The target is a DUF5626 domain-containing protein from Lactobacillus crispatus, or possibly one domain of it: MKRTLILLTSAIMSVSSITLINEKSYPTEVIATTTWKKGMPKRLIGNWRHRPDTLEIRKNSVYVMPDNGAAVSKTKRIISRRIKRNQYQYKVFWREGGSYTGKITIKHTKKGMYAVFEGTSYKKMRN

The starting binder is a 124-residue nanobody: DVQLVESGGGLVQPGGSLRLSCAYSGSLSDILSMDWYRQAPGKERELVAGIFIGNTNYADSTNYADSVKGRFTISRDSAKNTVYLQMNSLKPEDTAVYYCNAVALDRGPLRPYWGQGTQVTVSS

Here is the predicted structure of the unmutated complex.
Amino acid sequence: MKRTLILLTSAIMSVSSITLINEKSYPTEVIATTTWKKGMPKRLIGNWRHRPDTLEIRKNSVYVMPDNGAAVSKTKRIISRRIKRNQYQYKVFWREGGSYTGKITIKHTKKGMYAVFEGTSYKKMRN
Amino acid sequence: DVQLVESGGGLVQPGGSLRLSCAYSGSLSDILSMDWYRQAPGKERELVAGIFIGNTNYADSTNYADSVKGRFTISRDSAKNTVYLQMNSLKPEDTAVYYCNAVALDRGPLRPYWGQGTQVTVSS
């Protein structure tokens, strides 16, 4: 009920992209200041390439697919939040129980936009 | 096949200690985390402790349920595929089946693997 760990220096930056958790005393903008939202963030949705694999991010799935692989499984439920300007946490839940919390970082380079997922950089694909 | 095998459960008096082990075998290549869960009769399975293994930014970071902080310690043997749960100052409320869980990224979705469980009973 009380003070949330999630602090809101980004409230000025975008109220709609940060759930309405008001933080009045924390000007630092790179603290985990937002609440968890349903699904993956729109900014991450799409296909990201690191040959021979494609990282496919959808509202309710995260999947690394090799070029000649078959589509497979489904995550039951995902929630996510932005913890820094270019960094997101996501939490995956499975029907059989358990969860995993990971991070995805966006990096902008001269060669394009990349998502760093579990130590590997995937380049944003045009789709 | 991937198998997780728990061991070290048993009957212990309140205030006592147990050490659980979880070893995995098989072809798991990209383990990201290993966790201990527990389930008491009639209750939902709950996270007890977890340790990150394969995420380079916070490998070996641990987390604990509030009810076990300061009493339980999760660790791993970096040379083996084994995770330990040292349980000290045990209480009757810690009575449960304890399950080992591994989460892996094996060219597909993130995937959980579960052991069969080991019974821990804390009783006078």

The site is a set of strands and their adjoining loops. It presents the target's aromatic Tyr90, Trp94, Tyr100 and Phe117, with acidic Glu96 and Glu118 nearby. The nanobody's CDR3 makes most of the starting contacts, helped by CDR1, CDR2 and the framework. Residues are numbered sequentially along each chain, not by an antibody scheme. All structures and binding outcomes here are computed, and none has been tested by experiment.

## Trial 1: Leu105→Glu

Leu105 in CDR3 rests against target Val64, Phe117 and Glu118. If Leu105→Glu goes ahead, the working design, at present the starting sequence, is predicted to remain by far the better binder. The variant has no reliable placement on the target, probably because it puts a negative charge beside two hydrophobic residues and another glutamate. Leucine stays.

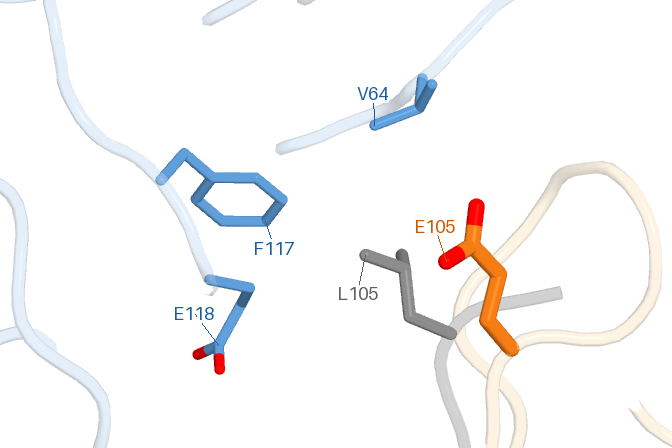
Leu105→Glu laid onto the earlier pose, with the old side chain gray, the new one orange, and target Val64, Phe117 and Glu118 blue. The close-ups each come from a single predicted structure, whose polar contacts are dashed; the discussion ignores those that don't recur across predictions.

## Trial 2: Ala104→Leu

Ala104 in CDR3 makes no consistent contact with the target. Against the working design, Ala104→Leu is predicted to be weaker and is dropped. Leucine finds no partner either, but the binder shifts: its Arg107 gains contact with target Pro66, while its Leu110 loses packing against target Trp94. The added bulk may act indirectly by reshaping the loop.

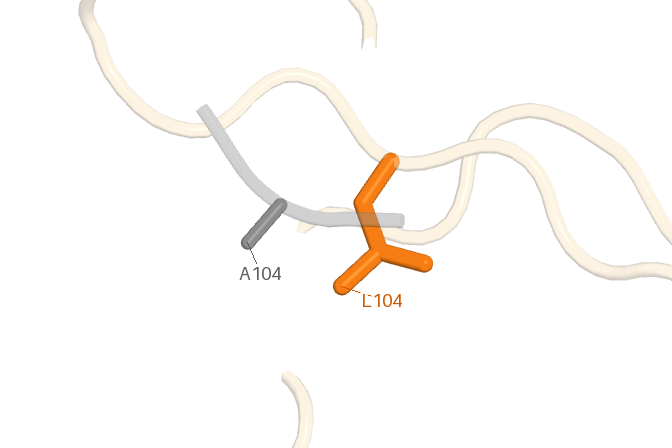
Ala104→Leu, with no target residue near enough to show.

## Trial 3: Ser33→Leu + Leu110→Tyr

Ser33 in CDR1 touches target Tyr100. Leu110 in CDR3 sits among target Tyr90, Trp94 and Tyr100, and its backbone hydrogen-bonds to Trp94. Predicted binding with the pair worsens sharply, and both changes are discarded. No dependable complex emerges. Either larger side chain could crowd the aromatic patch.

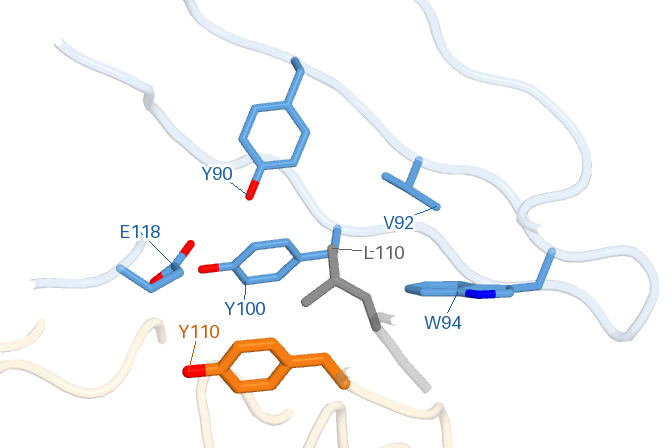
Leu110→Tyr laid onto the earlier pose, near target Tyr90, Trp94 and Tyr100.

## Trial 4: Leu32→Val + Asn55→Tyr

Leu32 in CDR1 lies against target Tyr100 and Glu118, while Asn55 in CDR2 only grazes Glu118. The variant is modelled as a compromised binder and is set aside. Its position on the target is uncertain. Valine may be too short to preserve the packing, or tyrosine may fit poorly.

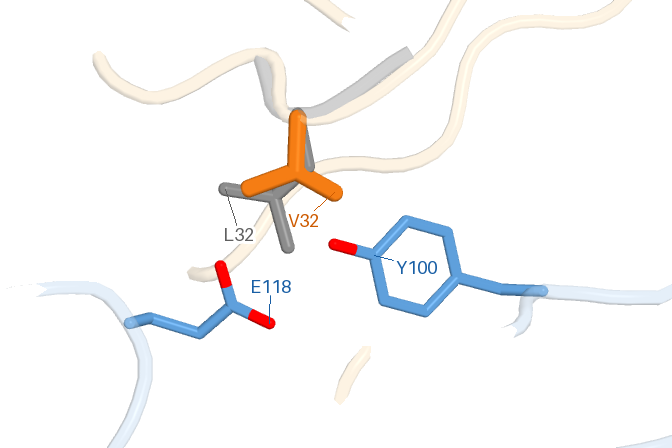
Leu32→Val laid onto the earlier pose, beside target Tyr100 and Glu118.

## Trial 5: Ser33→Asp + Pro112→Phe

Binder Ser33 contacts target Tyr100, and Pro112 in CDR3 meets target Trp94 and Glu96. The computed binding call is a large loss, so neither change is kept. No clear pose forms. Aspartate may be costly to bury against a ring, while phenylalanine adds bulk and removes proline's restraint on the backbone.

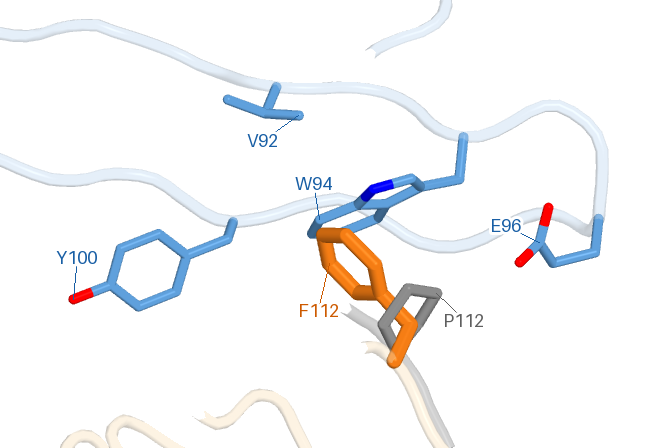
Pro112→Phe laid onto the earlier pose, near target Trp94 and Glu96.

## Trial 6: Asn55→Tyr + Leu110→Tyr

Binder Asn55 brushes target Glu118, and binder Leu110 occupies the aromatic patch. If both become tyrosine, the working design is expected to be much the better binder, so it stands. The variant cannot be placed reliably. Sharing Leu110→Tyr with trial 3 makes that change a suspect, though neither trial isolates it.

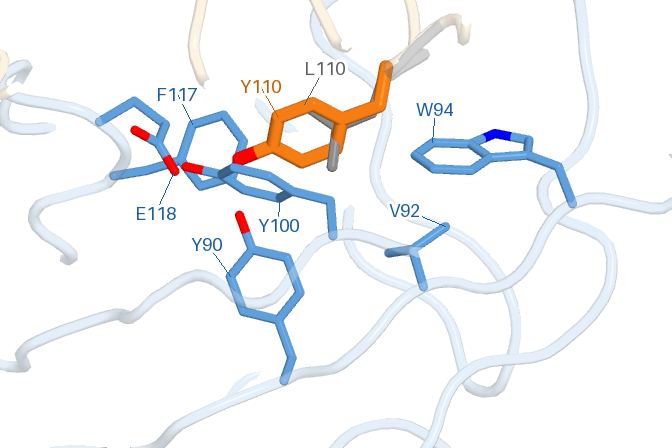
Leu110→Tyr laid onto the earlier pose, among target Tyr90, Trp94, Tyr100 and Phe117.

## Trial 7: Ser33→Asp + Arg111→Asn

Binder Ser33 sits against target Tyr100, while Arg111 in CDR3 just reaches target Trp94. Compared with the working design, the variant is predicted to be far weaker and is dropped. It finds no settled pose. As in trial 5, a charge beside Tyr100 is a plausible cause, but losing the arginine may also matter.

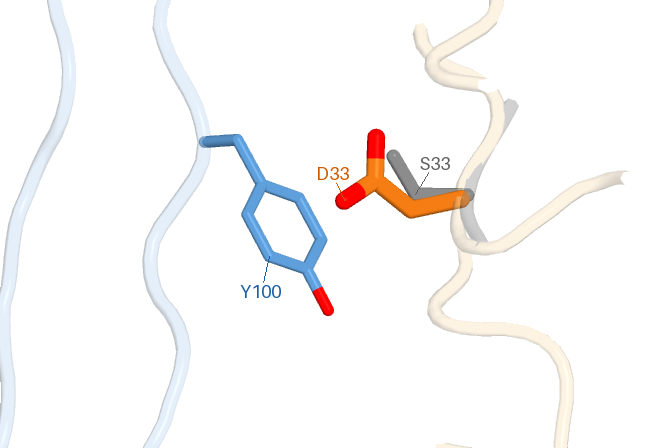
Ser33→Asp laid onto the earlier pose, beside target Tyr100.

## Trial 8: Tyr58→Ser + Leu110→Pro

Tyr58 in CDR2 leans on target Lys103, and binder Leu110 engages the aromatic patch through both side chain and backbone. Modelled binding worsens greatly, and the pair is rejected. There is no trustworthy pose to inspect. Proline may distort CDR3, and serine probably cannot replace the packing of a tyrosine ring.

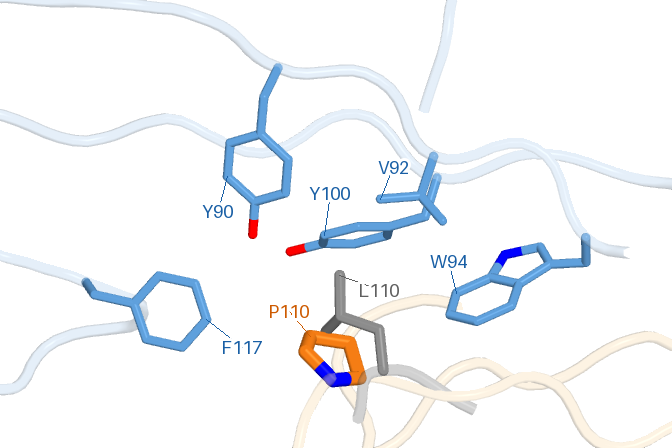
Leu110→Pro among target Tyr90, Trp94, Tyr100 and Phe117.

## Trial 9: Gly108→Ser

Gly108 in CDR3 forms a backbone-to-backbone hydrogen bond with target Val64. In the prediction, Gly108→Ser behaves as a severely compromised binder, so glycine stays. Even this small addition leaves the complex ill defined. The loop may need backbone angles that favor glycine, or may simply lack room for a side chain.

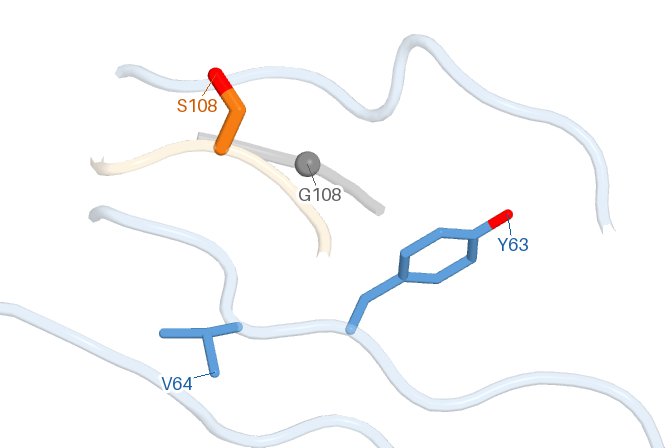
Gly108→Ser beside target Tyr63 and Val64.

## Trial 10: Tyr58→Ile + Leu110→Ser

Binder Tyr58 touches target Lys103, and binder Leu110 touches target Tyr90, Trp94 and Tyr100. The predicted result is a large loss of binding, and neither change is retained. The placement is again unreliable. Small, polar serine would probably leave the rings poorly covered, although the replacement of Tyr58 could contribute.

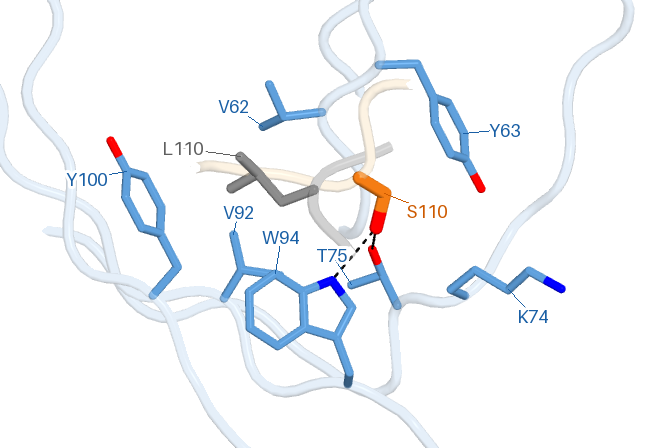
Leu110→Ser with target Tyr63, Val92, Trp94 and Tyr100.

## Trial 11: Phe52→Lys

Phe52 in CDR2 rests on target Tyr100. If Phe52→Lys goes ahead, the working design is predicted to be outperformed, so the change is adopted. The binder shifts, and lysine keeps contact with Tyr100 while adding a hydrogen bond to it. Lysine likely suits this spot because its hydrocarbon stem can lie along a ring while its amino group reaches a polar partner.

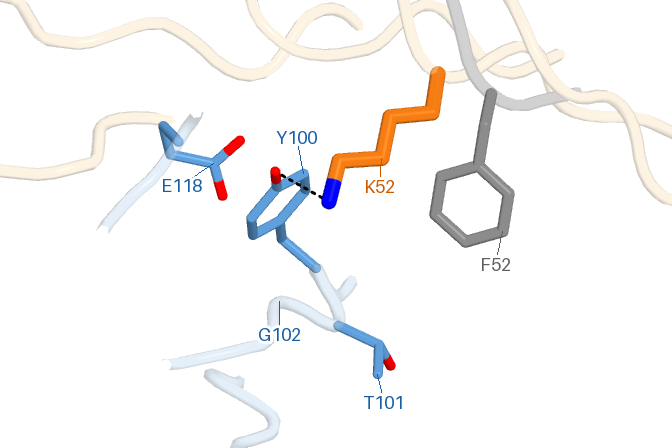
Phe52→Lys with target Tyr100, Thr101, Gly102 and Glu118.

## Trial 12: Asn55→Leu + Pro109→Gly

Binder Asn55 now skims target Glu118 and Gly119, and Pro109 in CDR3 lies against target Tyr63. Predicted binding improves, and both changes join the working design.

In a shifted pose, Leu55 nestles against target Arg3, Leu5 and Gly119. Gly109 hardly reaches Tyr63, and binder Leu105 loses contact with target Val64. New hydrophobic packing may outweigh these losses, or glycine may let CDR3 relax. The trial cannot separate the two.

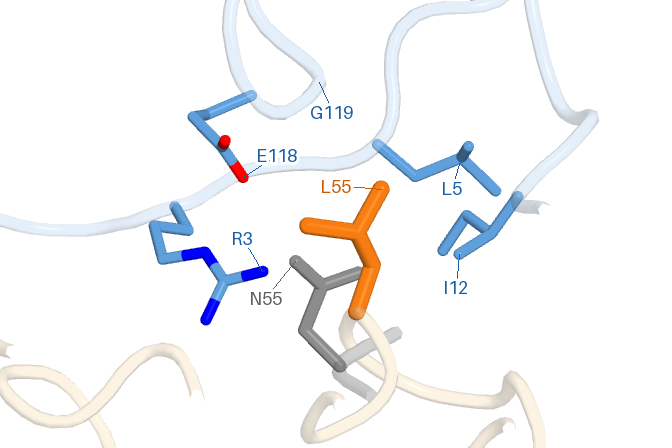
Asn55→Leu near target Arg3, Leu5 and Gly119, with the old binder laid onto the new pose.

## Trial 13: Pro112→Gln

Binder Pro112 fits against target Trp94 and Glu96. Relative to the working design, Pro112→Gln is computed to be weaker, so proline stays. Glutamine still touches Trp94 and forms hydrogen bonds to target Glu96 and the Gly97 backbone, so the contacts alone do not explain the loss. Proline's rigidity may be worth more than bonds that compete with water.

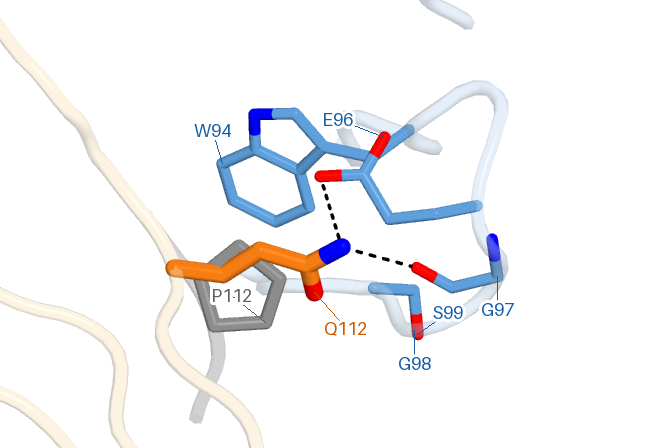
Pro112→Gln with target Trp94, Glu96 and Gly97.

## Trial 14: Val103→Tyr

Val103 in CDR3 abuts target Trp94 and Tyr100. Val103→Tyr is modelled as a heavily compromised binder and is discarded. No convincing pose remains, which suggests that a space suited to compact valine cannot take another ring.

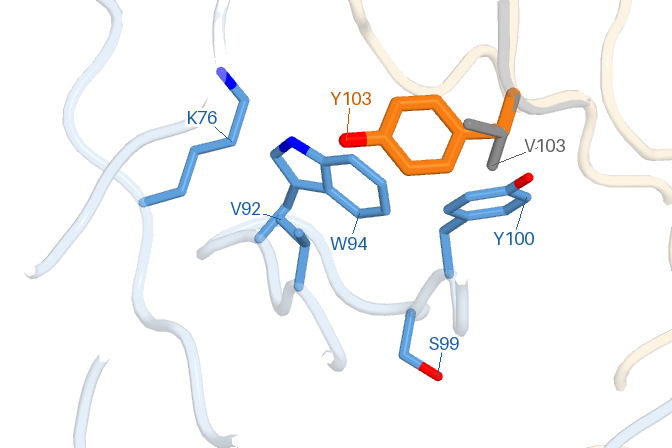
Val103→Tyr laid onto the earlier pose, near target Trp94 and Tyr100.

## Trial 15: Asp30→Arg

Asp30 in CDR1 makes only glancing contact with target Met1. The computed binding call for Asp30→Arg is a large gain, and the change is carried forward.

Arginine lies along target Glu118, forms a salt bridge with it and hydrogen-bonds to its backbone. As the pose shifts, binder Arg107 gains hydrogen bonds to target Asn68 and the Gly69 backbone, and binder Leu110 gains packing against target Trp94. Binder Tyr37 loses its bond to the target's Ser99 backbone. A long, positive side chain probably supplies both the reach and the charge to anchor CDR1 at Glu118.

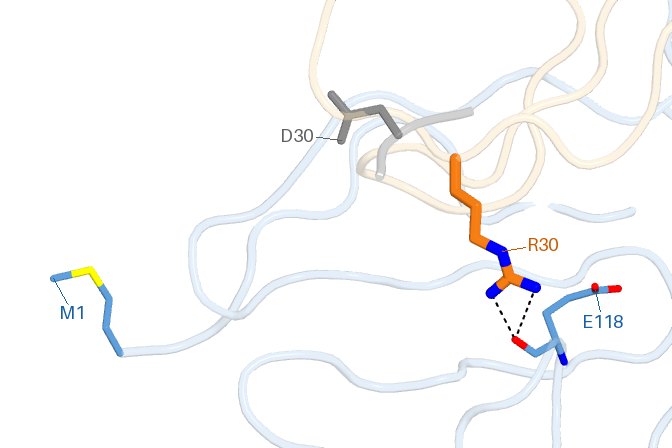
Asp30→Arg with target Met1 and Glu118.

## Trial 16: Asp35→Glu

Asp35 in CDR1 lightly touches target Ser99. If Asp35→Glu goes ahead, the working design is expected to be roughly matched as a binder, so aspartate stays. Glutamate makes the same marginal contact. The charge is unchanged, and the extra length apparently finds no new partner.

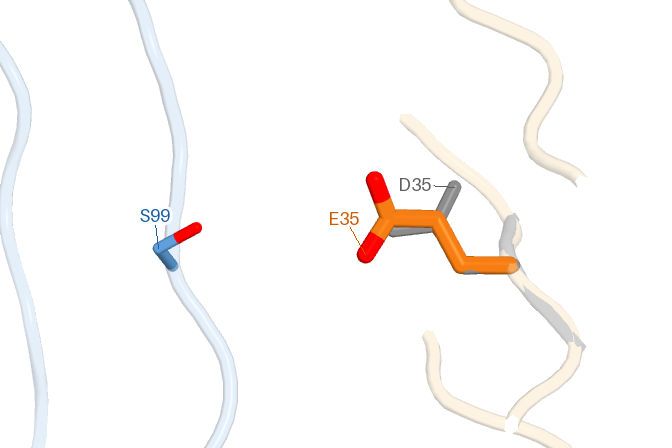
Asp35→Glu beside target Ser99, with the old binder laid onto the new pose.

## Trial 17: Arg30→His

Binder Arg30 holds target Glu118 through packing, a salt bridge and a hydrogen bond. Against the working design, Arg30→His is predicted to be far weaker, and arginine is retained.

Histidine makes no lasting target contact, and binder Arg107 lets go of target Pro66, Asn68 and Gly69. Binder Lys52 gains a hydrogen bond to target Tyr100 and binder Leu55 meets target Gly119, but these do not compensate. Histidine is shorter and mostly neutral, which supports the inference that reach and charge matter here.

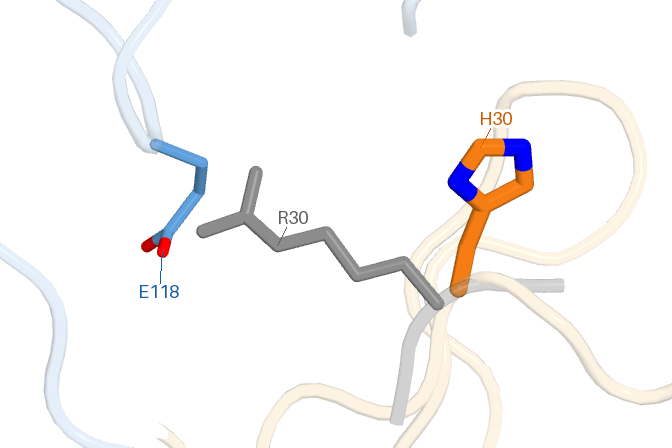
Arg30→His beside target Glu118.

## The resulting design

The best design overall comes from trial 15: DVQLVESGGGLVQPGGSLRLSCAYSGSLSRILSMDWYRQAPGKERELVAGIKIGLTNYADSTNYADSVKGRFTISRDSAKNTVYLQMNSLKPEDTAVYYCNAVALDRGGLRPYWGQGTQVTVSS

It carries Asp30→Arg + Phe52→Lys + Asn55→Leu + Pro109→Gly. Its interface is confidently modelled, and it is predicted to bind far better than the start.

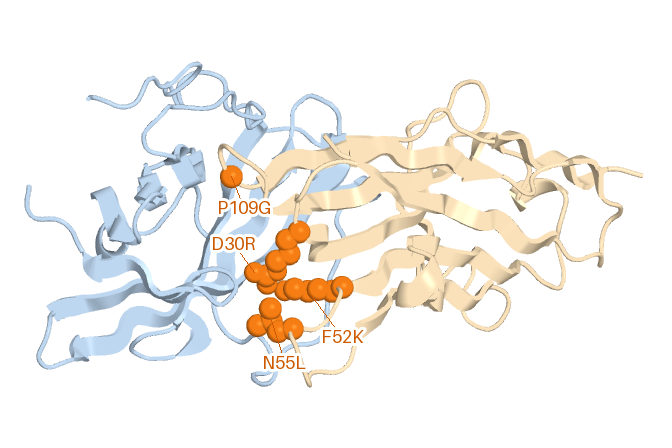
The final complex, with the target pale blue, the binder pale orange and the changed side chains as orange spheres.

The predictions favor modestly sized, mostly nonpolar side chains over the target's aromatic patch. Binder Leu110 contacts Tyr90, Trp94, Tyr100 and Phe117 there, supported by binder Val103, Pro112, Leu32 and Ser33. Single changes argue for keeping Val103 and Pro112, whereas the evidence for Leu110, Leu32 and Ser33 comes only from pairs. Framework Trp114 covers target Glu96 to Gly98, and glycine is favored at binder position 108, where the backbone pairs with target Val64.

Around that patch, the predictions favor long, positive side chains. Binder Arg30 engages target Glu118, and binder Lys52 lies on target Tyr100 while bonding to the Thr101 backbone. Binder Arg107 and Arg111 hydrogen-bond to the target loop from Asn68 to Ala71. Leu55 and Gly109 in the binder are supported only as a pair, and neither is a main contact in the final complex.

The changes to avoid in the binder, on these predictions, are a negative charge in place of Leu105, extra bulk at 103, 104 or 108, glutamine in place of Pro112, and a short acidic or neutral residue at 30.